The target is a DUF3795 domain-containing protein, and the sequence shown may be just one domain of it.

Target sequence: MNVTIALKAKIMSIKEIGCCGAYCKTCKPFNTGTCKGCKLGYDTGERDLSKARCKIKVCCIGRGYDSCADCSEIEICSVINEFYDKNGYKYGKYRQAIEFIRENGYEEFLKIADNWTNAYGKYK

The binder is an 88-residue minibinder, starting as: NPALYDTPAGERLERRLDQVEDAYYRLKLRRRRSGDEGLDAELRRLDRDRRRLERTIDRLSRRVLSEAERDAAIEEFLAGFEADVAAQ

Predicted structure:
Amino acid sequence: MNVTIALKAKIMSIKEIGCCGAYCKTCKPFNTGTCKGCKLGYDTGERDLSKARCKIKVCCIGRGYDSCADCSEIEICSVINEFYDKNGYKYGKYRQAIEFIRENGYEEFLKIADNWTNAYGKYK
Amino acid sequence: NPALYDTPAGERLERRLDQVEDAYYRLKLRRRRSGDEGLDAELRRLDRDRRRLERTIDRLSRRVLSEAERDAAIEEFLAGFEADVAAQ
């Protein structure tokens, strides 16, 4: 695989990280066609961001971030923190993903998450 | 805390959810492709089981329990869950 193909693959893998920390590439709904993914299709105009229902993706994509891990205001953001406080095991896992990315970077996250069988997983 | 499921009991619970999720989403895809309404009863059953597992994992991950208390609760839940599934 040449350098250009490898670089494009890395850029595409980052686009498969959801703004909230869900990993679309290994997500069962995404891989079975139930979900179109968090960020895919907006940069090409295939999907219309003005019609998105998720406040997190509207803010994140609108600011040009790859995820909420890029936001300096995440600690005081009511939108993202209310989302993480929802009832459901997965929301804590999404918070953990964003915290991991903030601490370790996207590349380290992808090395771990590519082995998952769900939109979340273990870091050991 | 997400790290609380790194014990054998926790791994069994997570694996069971993964198994039911796989079955559910694969059947959902087959239902969509075939249009076969005969699959709807099994889909409802898998969806119910999936949600029960998710709610249990969520509840146990949020409670302040010792590792031993949580593992015992997981084993008790799984025994009941499997008995219920076998009775279906």

The target's site combines helix and loop residues in three stretches: K28 to T34, D85 to Q96, and T117 to K122. Binder helix 1 faces the first and third, while helix 2 and the N-terminal loop approach the second. All structures and binding effects here are computed, not measured. Each variant edits the binder and is compared with the running best, initially the starting design.

What does Y to F at position 5 do? This loop tyrosine rests against target Y89 and makes a backbone hydrogen bond to target K122.

Prediction: Predicted affinity rises, and the variant becomes the running best. F5 still meets Y89, although the K122 bond disappears, as does one from binder D58 to the backbone of target G88. The ring appears sufficient beside Y89, but the contacts do not explain the gain.

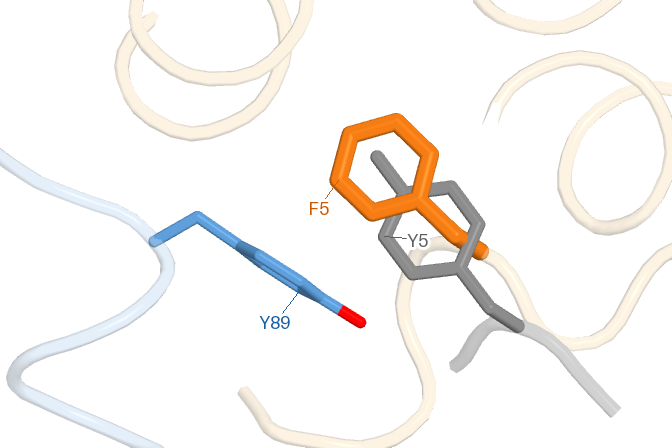
Y to F at position 5 near target Y89, with the old side chain gray, the new one orange and target residues blue. Each close-up shows one of several predicted models, with close polar atoms joined by dashes; the discussion ignores those that don't recur across predictions.

How does S to T at position 61 fare? In the running best, this helix 2 serine only grazes target Y89.

Prediction: The edit is predicted to weaken binding and is set aside. T61 sits more fully against Y89, and binder F5 gains a backbone hydrogen bond to target K122. Despite the added contact, the spot may suit a smaller side chain.

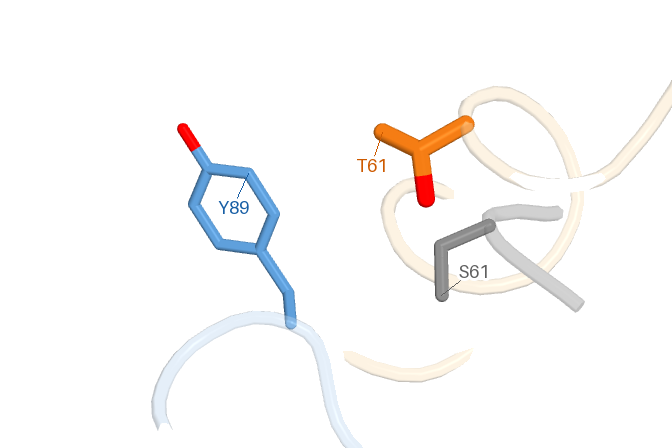
S to T at position 61, beside target Y89.

What follows from D to T at position 22? The aspartate, on helix 1, lightly contacts target K28.

Prediction: Predicted affinity falls, so D22 stays. Threonine also brushes K28, while binder E21 gains a salt bridge to that lysine and binder R32 bonds to the backbone of target G33. Removing a negative charge near K28 may outweigh these additions.

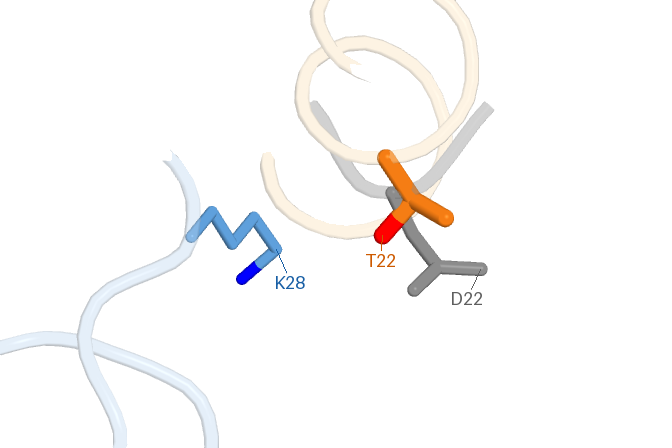
D to T at position 22, with target K28.

What happens with P to E at position 2 together with D to W at position 18? The loop proline touches target Q96 and has a backbone hydrogen bond to target K93. The helix 1 aspartate forms a salt bridge with target K28 and a hydrogen bond to target T117.

Prediction: The pair is predicted to be strongly deleterious and is dropped. The binder can no longer be placed reliably. Burying a bulky ring where a charge pair stood is a plausible cause, but the two edits cannot be separated.

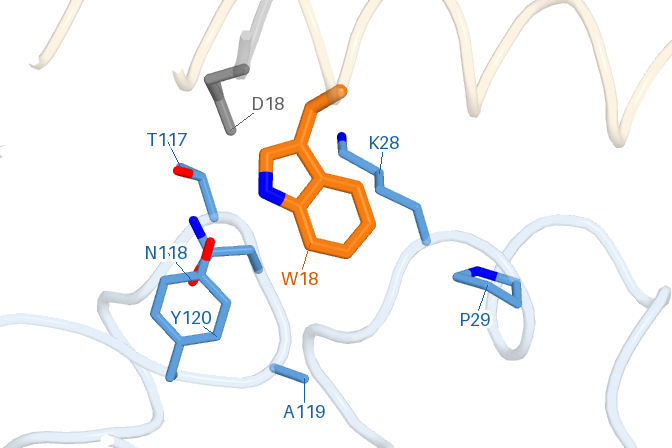
D to W at position 18, among target K28, P29 and T117 to Y120.

What about Y to F at position 25 with D to Y at position 58? Y25, on helix 1, lies across target K28, P29 and T32. D58, on helix 2, hydrogen-bonds to the backbone of target Y89.

Prediction: Predicted affinity falls sharply, and neither edit is kept. F25 retains the tyrosine's partners, whereas Y58 gives up the hydrogen bond and leans on target N87 and G88. Binder P2 and R62 lose contact with target Q96 and N87, respectively. The changes point toward position 58, though the missing hydroxyl at 25 could also matter.

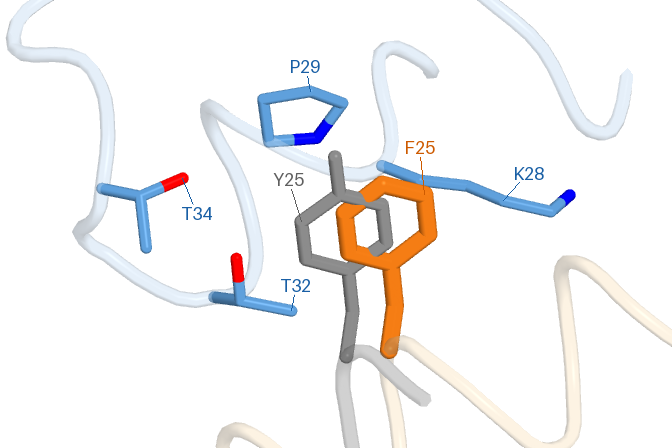
Y to F at position 25, with target K28, P29, T32 and T34.

How does Y to V at position 25 compare? It replaces the ring covering target K28, P29 and T32 with a short, branched side chain.

Prediction: This is predicted to weaken binding greatly, so Y25 remains. No dependable binding arrangement emerges. Valine probably cannot span the surface that tyrosine covers.

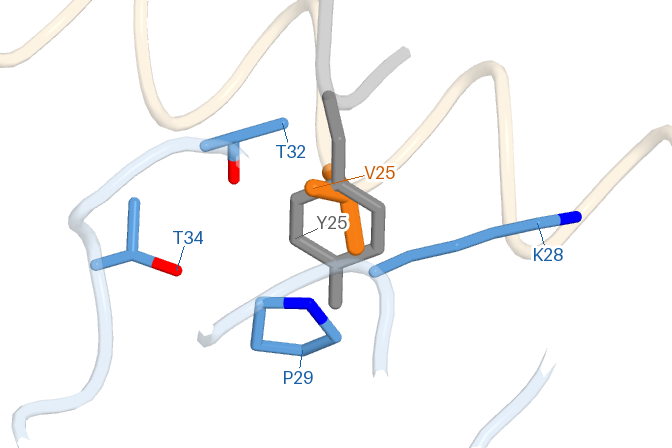
Y to V at position 25, facing target K28, P29, T32 and T34.

What is the effect of L to D at position 29? One helical turn beyond Y25, this leucine rests on target T32.

Prediction: The edit is predicted to be deleterious and is not carried forward. D29 still reaches T32, but a carboxylate is likely a poorer partner for threonine's methyl group, and it is costly to shield from water.

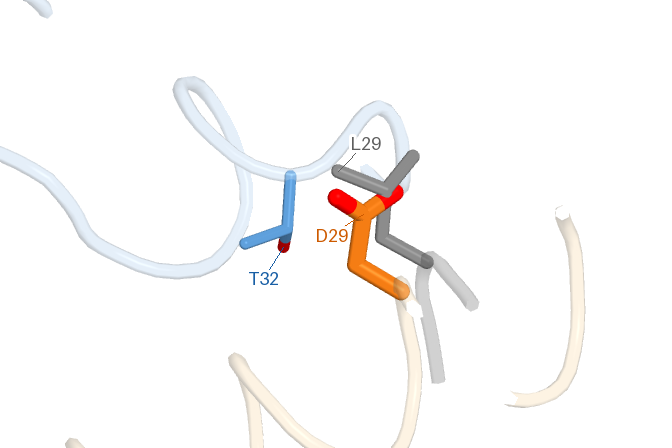
L to D at position 29, next to target T32.

What does D to S at position 58 do by itself? The aspartate's partner is the backbone of target Y89.

Prediction: Predicted affinity drops, and D58 is retained. Serine makes a hydrogen bond to the same backbone, so that bond alone does not account for the preference. Aspartate's charge may help in this lysine-rich part of the target.

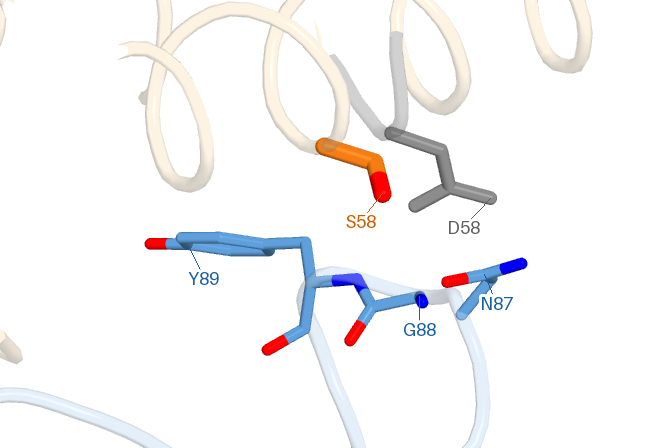
D to S at position 58, near target N87, G88 and Y89.

How does E to R at position 11 turn out? This helix 1 glutamate forms a salt bridge with target K122.

Prediction: A large loss of affinity is predicted, and E11 stays. R11 hardly reaches K122. Binder D6 also loses its salt bridge to that lysine, and binder P2 and D58 lose contacts. New contacts around target K28, G33 and T34 do not compensate. Placing like charges together probably unsettles this end of the interface.

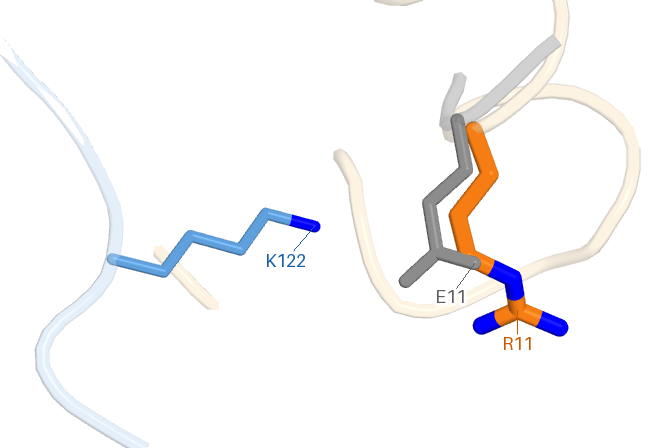
E to R at position 11, with target K122.

What comes of Y to S at position 25? The tyrosine lying over target K28, P29 and T32 gives way to a small residue that also has a hydroxyl.

Prediction: Predicted affinity falls steeply, and the edit is discarded. As with valine, the modelled placement is unreliable. A hydroxyl apparently cannot stand in for the ring's reach and surface.

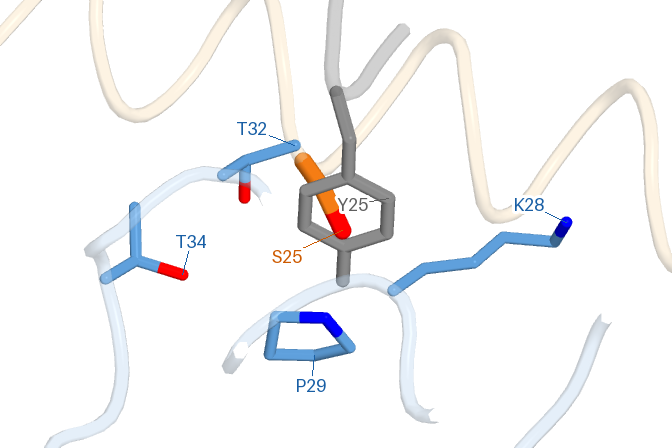
Y to S at position 25, opposite target K28, P29, T32 and T34.

What about D to V at position 58? A nonpolar side chain replaces the one bonded to the backbone of target Y89.

Prediction: Binding is predicted to weaken, leaving the running best unchanged. V58 nestles against target G88 and Y89 without the hydrogen bond, and binder F5 loses touch with Y89. Together with the serine result, this suggests that the carboxylate itself is useful.

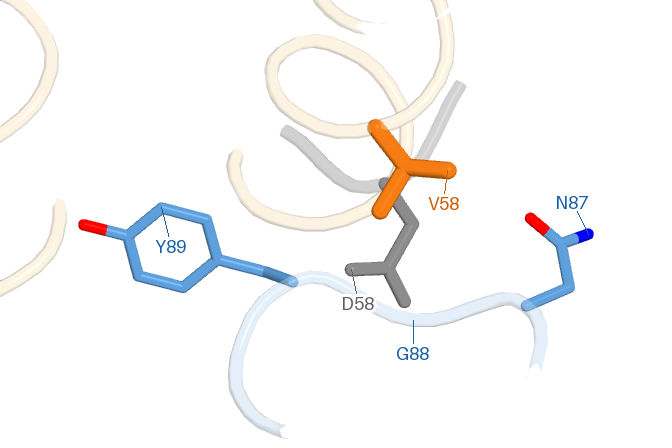
D to V at position 58, alongside target N87, G88 and Y89.

How does S to Q at position 61 fare? The serine at the edge of target Y89 becomes a longer polar residue.

Prediction: The variant is predicted to be deleterious, so S61 stays. Q61 presses against Y89, while binder Y25 loses contact with target T32. As with threonine, extra bulk may nudge the binder out of its preferred fit.

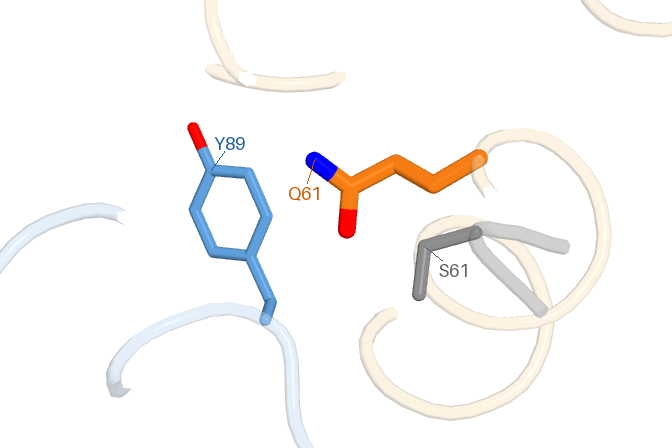
S to Q at position 61, beside target Y89.

What happens with E to F at position 14? This helix 1 glutamate hydrogen-bonds to target Y89 and forms a salt bridge with target K122.

Prediction: The edit is predicted to strengthen binding and joins the running best. F14 trades those polar interactions for contact with Y89. A ring may suit the neighborhood of target Y89 and Y120, while binder E11 remains available to pair with K122.

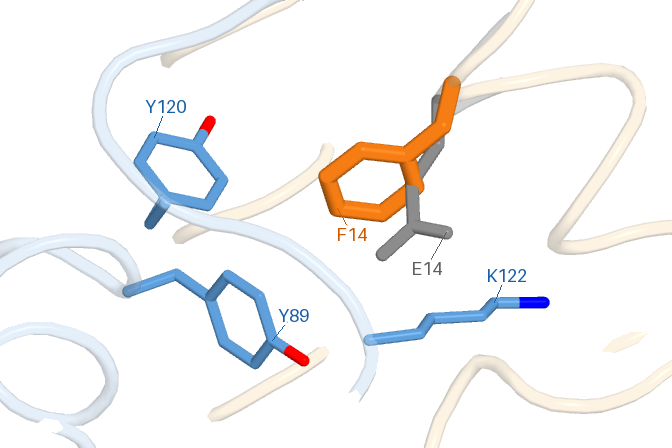
E to F at position 14, among target Y89, Y120 and K122.

What do L to F at position 17 and I to M at position 57 do together? L17, on helix 1, skims target Y120, and I57, on helix 2, rests against target Y89.

Prediction: Predicted affinity rises, and both edits are carried forward. F17 lightly touches target N118 and Y120, M57 keeps the Y89 contact, and binder F14 loses its own contact with Y89. The nonpolar side chains may fit better around the two tyrosines, but neither edit can be credited alone.

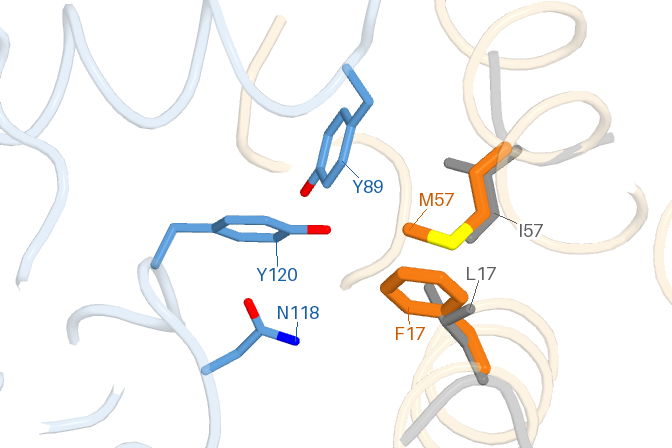
I to M at position 57 and L to F at position 17, with target Y89, N118 and Y120.

How do D to N at position 18 and Y to L at position 25 combine? D18 pairs with target K28 and hydrogen-bonds to target T117. Y25 now covers target K28, P29, T32 and T34.

Prediction: The combination is predicted to weaken binding severely and is rejected. N18 touches K28 without a salt bridge and bonds to target N118 instead of T117, while L25 no longer reaches T34. Elsewhere, binder D6, R32 and E54 gain contacts, and binder P2 and E21 lose some. The lost charge, the lost ring or both could be responsible.

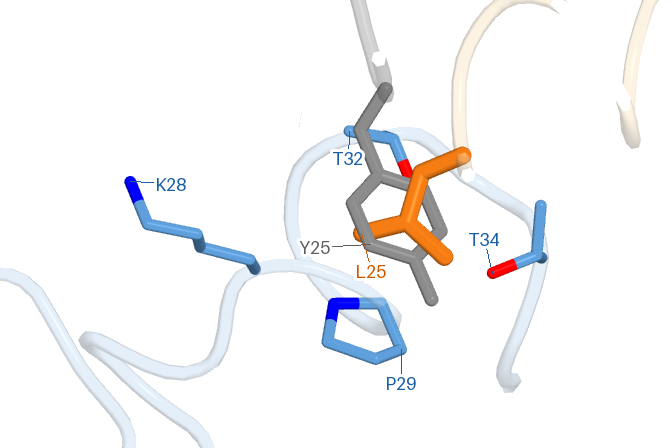
Y to L at position 25, with target K28, P29, T32 and T34.

What does D to Y at position 18 do alone? Only the aspartate linking target K28 and T117 changes.

Prediction: Predicted affinity falls sharply, and D18 is kept. The binder's position on the target becomes uncertain. Tyrosine cannot form the salt bridge and may also crowd the site.

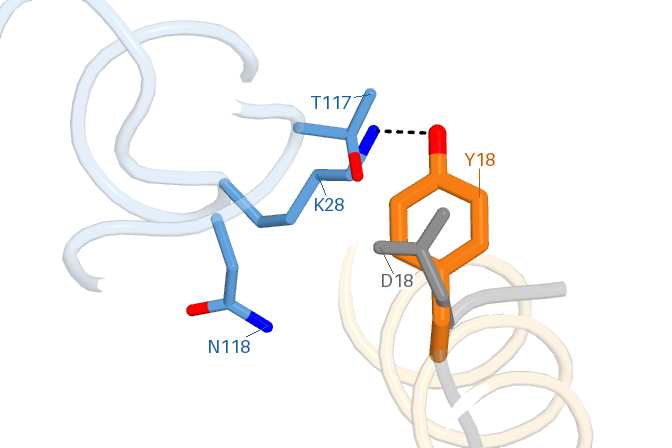
D to Y at position 18, near target K28, T117 and N118.

The overall best design carries Y to F at position 5, E to F at position 14, L to F at position 17 and I to M at position 57. It is predicted to bind far better than the start, with a confidently modelled interface in which F14 lies against target Y120.

Final sequence: NPALFDTPAGERLFRRFDQVEDAYYRLKLRRRRSGDEGLDAELRRLDRDRRRLERTMDRLSRRVLSEAERDAAIEEFLAGFEADVAAQ

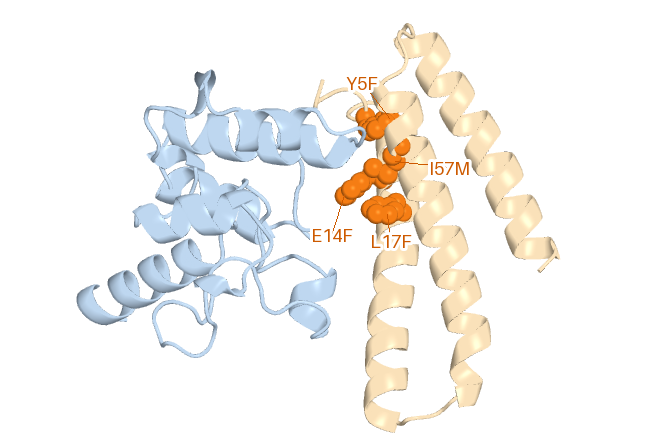
The whole final complex, with the target pale blue, the binder pale orange and side chains that differ from the start as orange spheres.

For this target, the predictions favor nonpolar side chains around its Y89 and Y120: phenylalanine at binder positions 5 and 14, plus F17 and M57 as a pair. They favor acidic residues facing its lysines, with binder D18 and D22 at target K28 and binder E11 at target K122, although position 14 does better with a ring. Binder Y25 should cover the target patch from K28 to T34, with L29 beside it on target T32. Near target Y89, the binder does best with aspartate at 58 to meet the backbone and a small serine at 61. The predictions argue most strongly against shrinking Y25, placing a bulky ring at 18 or reversing the charge at 11.